How does a binder hold a patch where exposed nonpolar side chains sit among arginines and polar loops? It has to cover the greasy part while giving the charges and amides around it either a partner or access to water. That is the problem for a nanobody against this site on Aste57867_19353, a protein from Saprolegniaceae. Nothing here is measured: the structures are predicted, and each outcome reflects how a model rates that variant's interface.

The target, possibly one domain of the protein: MKRAEAIEYFQGRCARNPCDEDALHNLSVLYKSMGDMDQYQRYARMALLSNRGTHEHANELGLALMAQGKFDQAADQFQSALAANPSYGPSHMNLSALKARRGLYREALTHAEDALKCMPEDVPALRNMGKILDMLGRTQDAVAVNKRALALAPTDAALAHKISLQSVSRGENAQAHAHYDQYRRILGKKVDLKI

The starting nanobody: ELQLVESGGGLVQAGGSLTVSCAASGFTFSSNNTGWSRQAPGKERELVAMIGKDGITAYADTVEGRFTISRDNAKNTLYLQMNSLKPEDTAMYYCYASVPRPGSKRGSTDVYWGQGTQVTVSG

Predicted structure:
């Protein structure tokens, strides 16, 4: 379905039911994909206000607000999502990343731990944890978490490169070389696949 | 016996202001998600503004900055303050409420509409 046709379809559903949360959510996703962050935030807000306003809608509004640089409002929405569902891993991860961005690494670690309890094999959550552990000076723990993420996403060049750099800093030269070679191989495969 | 009755529509010159209101019976606005839609002649009804149970609001891009939705819980009345009106705002204005279906355990709701109040912007 073409993007313009999809927008028209969901707008028609919203005309018949202004609280059609599925149509409102789909409109928000379509505008996000188009880079229209104002419409993304509008429809994310409307989806949250539907009678099925969920922790998922609060989380999505938080993401829209983050994209607009409205970090305090974004944090409020992630916390609202967690009030509705304390075990919602994506909001824990997003709040962790936002607190880390603000230099609040101890608070960020608490939410990163909660995100991984909910989503133990989520690569973005593992990468976020690794970043926070590094910032806290816990580099050995950060390597362990990044290796877990790489095992789950073996084609993630950034993870392979990160582990290589951490291994150099720890004097682990064989591991550093191995992960750098993995990083190089991933980049080579991506270039070949473009063709 | 849920009812929504709009009032306050009328003729206004471009650049003017008007407030429409919606009185509810059979339910309370403060416990439900409510809002305003409008329908111009020959056009599909479109969402104008929403207000949630917690007082968070949302607006269509065509009215944001000019219109304000509000609720008076003591009077059980929903309002739409419309400023800087344009001829394009000419429409039948409908309030709606999304009200939980009796006996529903999963939060299913029905949408109820008023009869509408006409707003005509000349100039």

Numbering is sequential along each chain, with no antibody scheme. At the start, the binder's CDR2 lies against a target helix carrying R45, M46 and L49, while framework D61 and E64 reach target R42. CDR1 and CDR3 meet the target loop around N51, and CDR3 also covers target P18 and C19. Each candidate is built on the incumbent, the best design so far, and compared with it.

N33P ranks higher than the start and becomes the incumbent. In CDR1, the asparagine hydrogen-bonds to target N51 and the backbone of L49 and S50, whereas proline rests against target S50 and R52. The pose shifts, and binder N32 gains a hydrogen bond to target R52, so the benefit may come from how the whole nanobody sits.

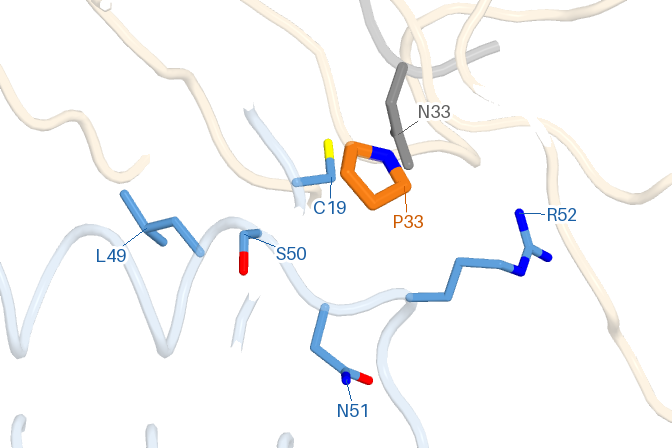
N33P near target L49, S50, N51 and R52, with the old side chain gray, the new one orange and target residues blue. Each close-up shows one of several predicted models, with close polar atoms joined by dashes; only those that persist from model to model count as bonds in the text.

V111E leaves the ranking about level and is not kept. This CDR3 position still touches target N17 and adds a hydrogen bond to it. The pose moves again, however, and binder N32 and P100 lose target R52, so gains and losses may cancel.

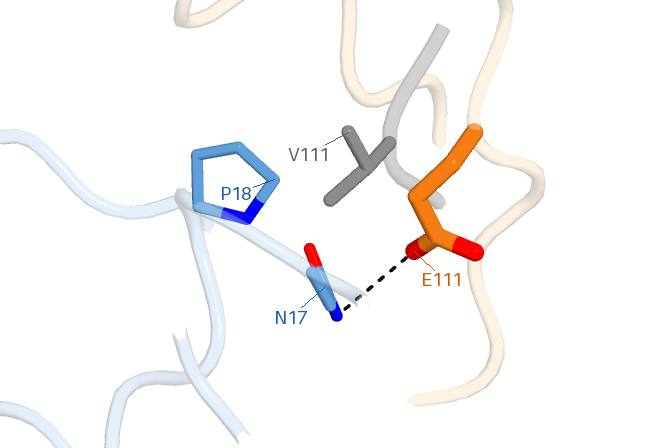
V111E beside target N17 and P18.

With P100D, the modelled interface improves, and the swap is carried forward. The CDR3 proline lies against target R52, while aspartate only grazes target N51. An acid near an arginine is plausibly favorable, but no salt bridge appears in this structure, and the contacts do not explain the gain.

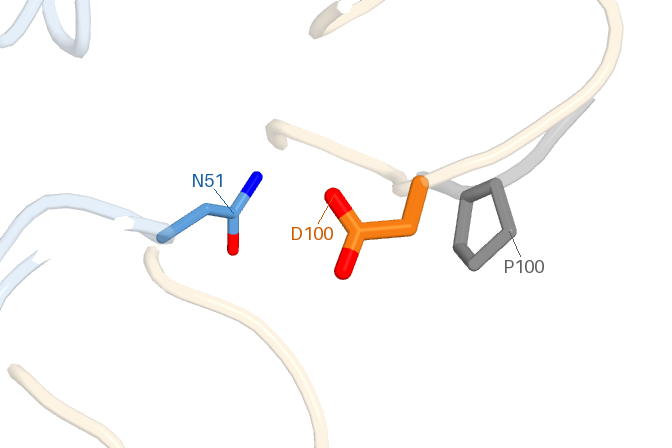
P100D near target N51, with the old binder laid onto the new pose.

P33S+D100E makes no clear difference, so the incumbent stays. Serine trades proline's packing for hydrogen bonds with target L49 and N51, and the longer glutamate reaches target R52. Both swaps could be neutral, or one could offset the other.

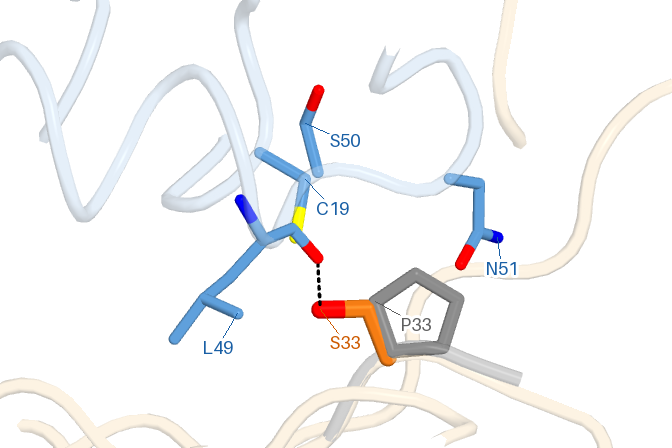
P33S among target C19, L49, S50 and N51.

M50Y is far less likely to bind, by the model. The CDR2 methionine nestles against target M46 and L49, a flexible nonpolar chain on a nonpolar surface. With tyrosine, the model cannot place the binder reliably, perhaps because a rigid ring does not fit.

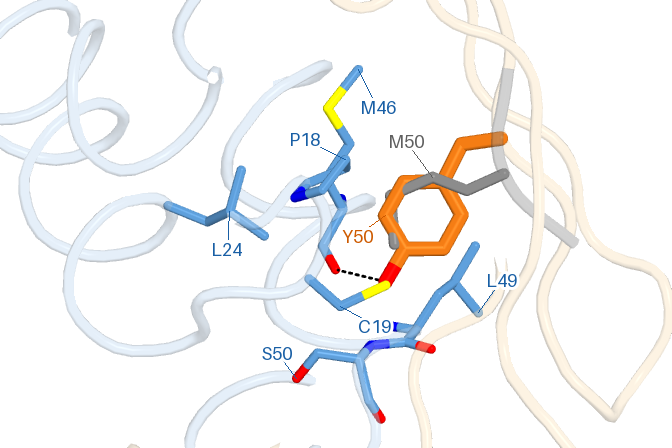
M50Y with target P18, C19, M46 and L49.

M50W also ranks far lower, again without a dependable pose. Tryptophan offers plenty of hydrophobic surface, so the two aromatic results suggest that size and shape matter here beyond greasiness alone.

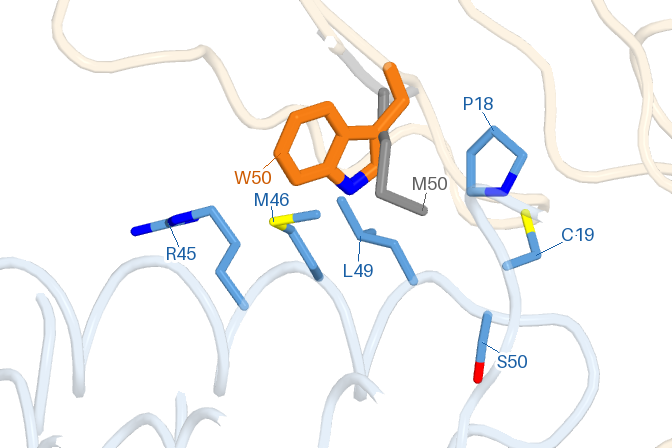
M50W with target C19, R45, M46 and L49.

A58W is expected to hurt. In CDR2, alanine touches target R45, and tryptophan extends to M46 as well. Binder D61 gains a salt bridge to target R42 but loses its packing there and its hydrogen bond to target Q39. The bulk may be disturbing its neighbors.

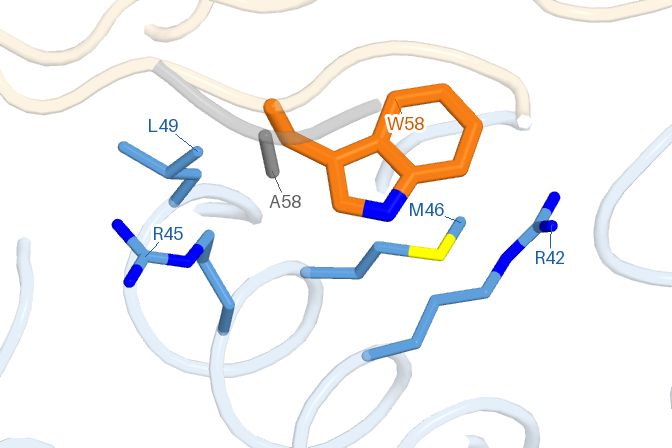
A58W against target R42, R45, M46 and L49.

The model ranks K53E lower. This CDR2 lysine only brushes target N51, and glutamate makes no consistent contact, so direct contacts offer little explanation. Adding negative charge is evidently no general recipe for this arginine-bearing site.

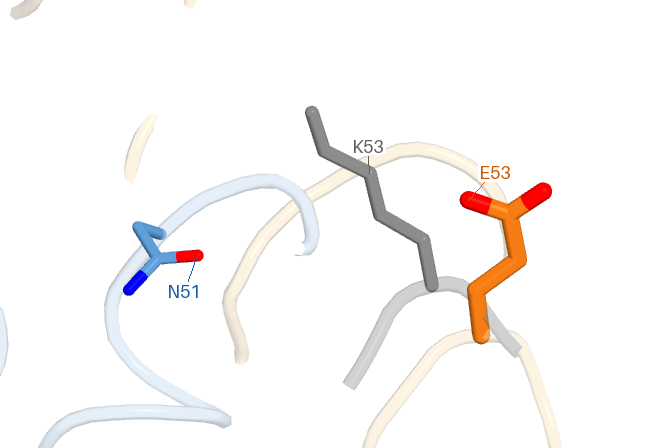
K53E near target N51.

The modelled interface deteriorates with S98L. The CDR3 serine touches target C19 and hydrogen-bonds to target N51 through both backbone and side chain. Leucine keeps the C19 contact but loses those bonds, which probably accounts for the drop.

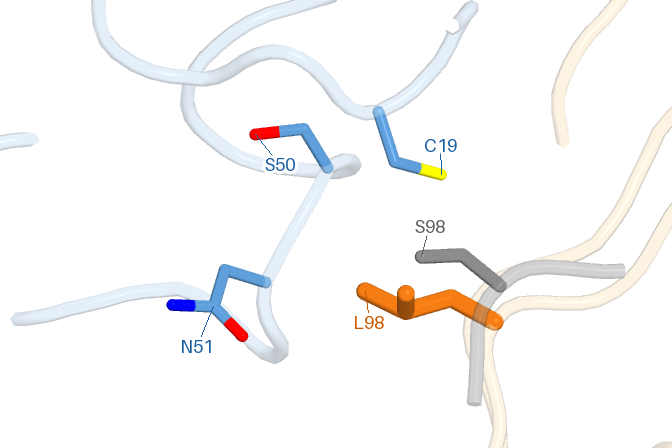
S98L beside target C19, S50 and N51.

P33D ranks far below the incumbent. Proline now sits against target S50 and N51, and the aspartate variant has no trustworthy pose to compare. One possible cost is pressing a charge against the loop's backbone carbonyls, to which neutral serine or asparagine can donate a hydrogen bond.

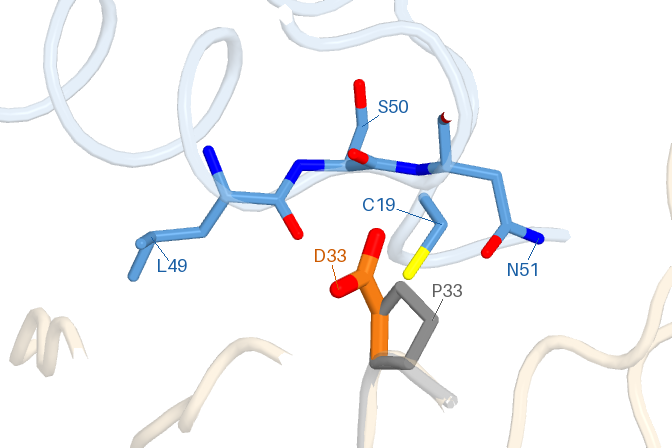
P33D laid onto the earlier design's pose, with target C19, L49, S50 and N51.

Y96V+S98P is expected to hurt badly, and the model finds no convincing placement. In CDR3, valine removes the ring that covers target P18, while proline lacks both the hydroxyl and the backbone NH that serine can offer target N51. Either swap could be responsible.

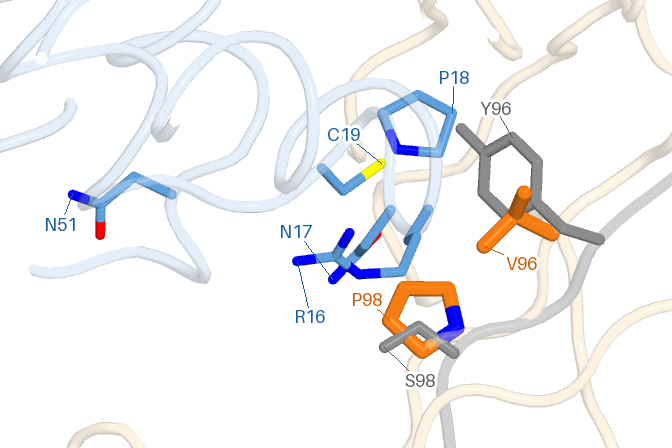
Y96V+S98P with target N17, P18, C19 and N51.

For T57Y+A58M, the modelled interface deteriorates sharply. CDR2 position 57 stays at the fringe of target R45 and L49, while methionine spreads over target R42, R45 and M46. Binder D61 loses contacts with target Q39 and R42. That echoes A58W and suggests crowding, though the tyrosine may contribute too.

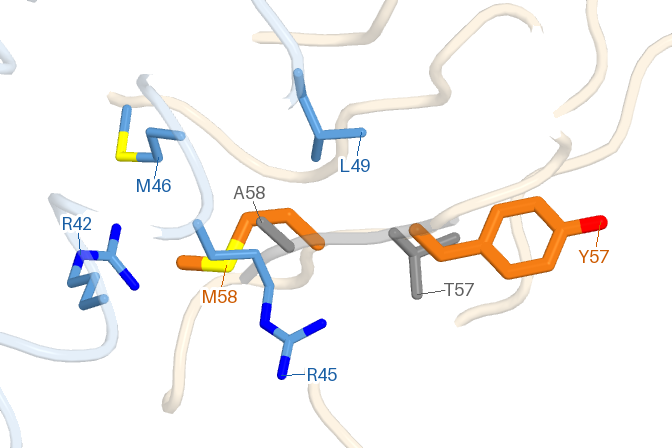
T57Y+A58M along target R42, R45, M46 and L49.

I56V+A58D is less likely to bind, by the model. Valine preserves the CDR2 contact with target L49, and aspartate forms salt bridges with target R42 and R45. Meanwhile binder E64 loses its own bridge to R42, and binder D61 its packing there. The new acid may be competing with existing partners, although the two swaps are not separated.

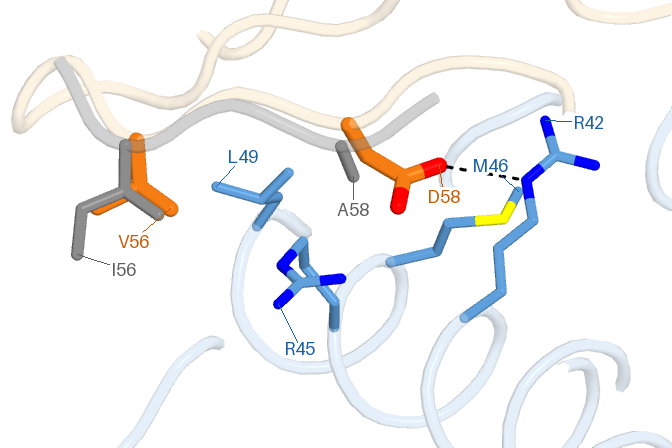
I56V+A58D along target R42, R45, M46 and L49.

P33N, which restores the starting residue, ranks lower. Asparagine regains its hydrogen bond to the backbone of target L49 and touches target C19, but proline's packing on target S50 and N51 is gone. The preference for proline over asparagine thus holds with binder D100 present.

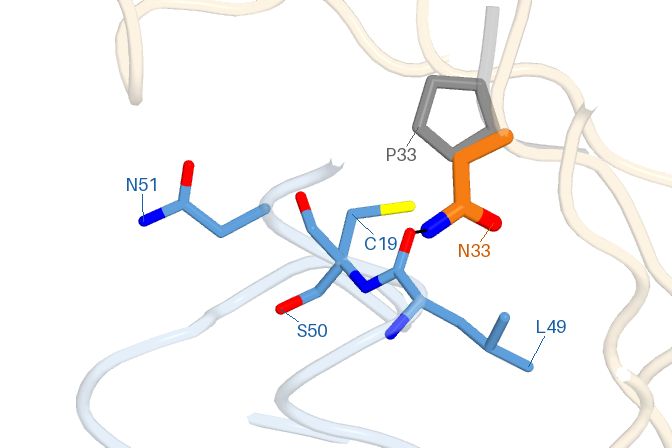
P33N among target C19, L49, S50 and N51.

T57L roughly ties with the incumbent and is left behind. Threonine and leucine both merely skim target R45 and L49, as fits a side chain with little role in the interface.

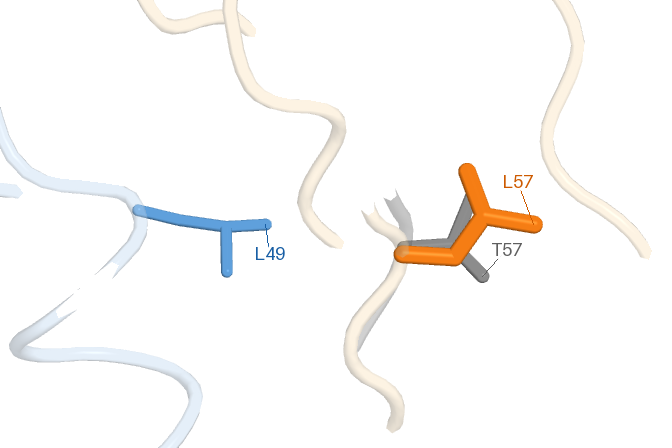
T57L near target L49.

S98F+V99L is expected to hurt. Phenylalanine lies against target C19 and N51 without serine's hydrogen bonds, and neighboring position 99 loses its faint contact with N51. The resemblance to S98L points toward those missing bonds, without clearing V99L.

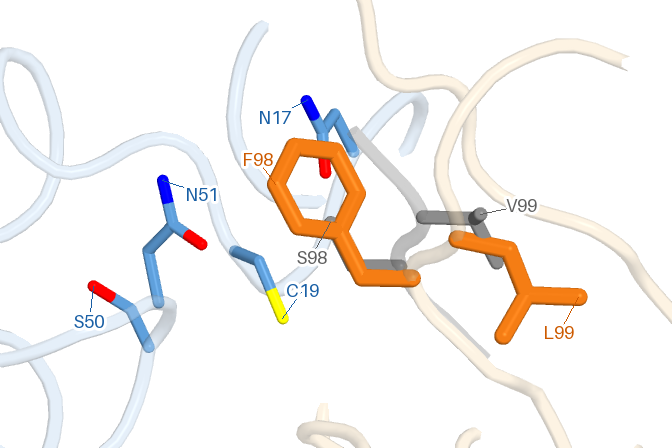
S98F+V99L with target N17, C19, S50 and N51.

I56L+V111Q ranks higher and takes over as the incumbent. Leucine still meets target L49, glutamine still meets target N17, and binder M50 gains a contact with target C19. A subtly better fit is plausible, but neither swap can take the credit alone.

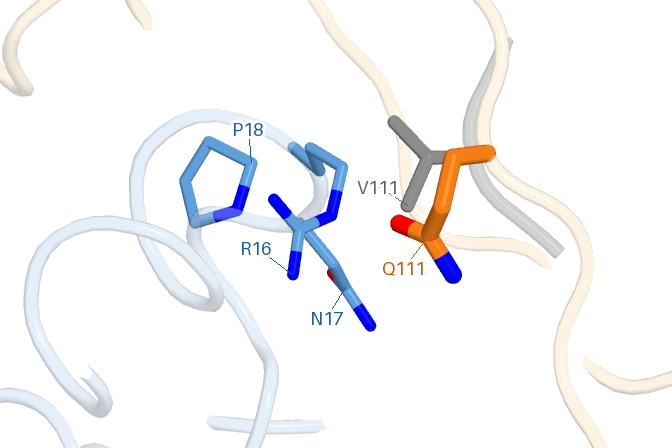
V111Q beside target R16, N17 and P18.

The best design overall is therefore N33P+I56L+P100D+V111Q. It ranks far above the start, with moderate confidence in its predicted interface.

Its sequence: ELQLVESGGGLVQAGGSLTVSCAASGFTFSSNPTGWSRQAPGKERELVAMIGKDGLTAYADTVEGRFTISRDNAKNTLYLQMNSLKPEDTAMYYCYASVDRPGSKRGSTDQYWGQGTQVTVSG

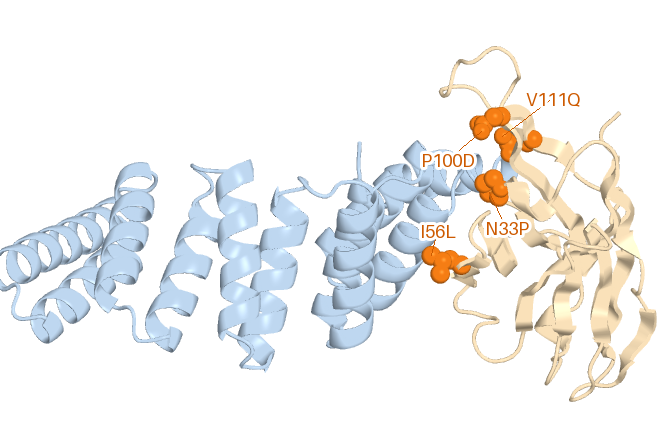
The final complex, with the target pale blue, the binder pale orange and side chains that differ from the start as orange spheres.

The predictions favor a nonpolar center of modest bulk: binder M50 against target C19, M46 and L49, supported by binder L47 and L56, with the rings of binder Y96 and W113 over target P18. At the target's N51 loop, they favor proline at binder position 33 and a small hydrogen-bonding serine at 98. Acids suit particular places on the rim, with binder E64 pairing with target R42 and, in the final model, binder D100 with target R52. Binder position 58 does best as alanine, while 111 accepts polar side chains beside target N17 and 57 tolerates leucine.

The model argues against aromatics at binder position 50, aspartate at 33, glutamate at 53, and bulk at 58 or 98. Be wary, too, of new contacts along the target's R42 and R45 helix that come at the expense of those binder D61 and E64 already make.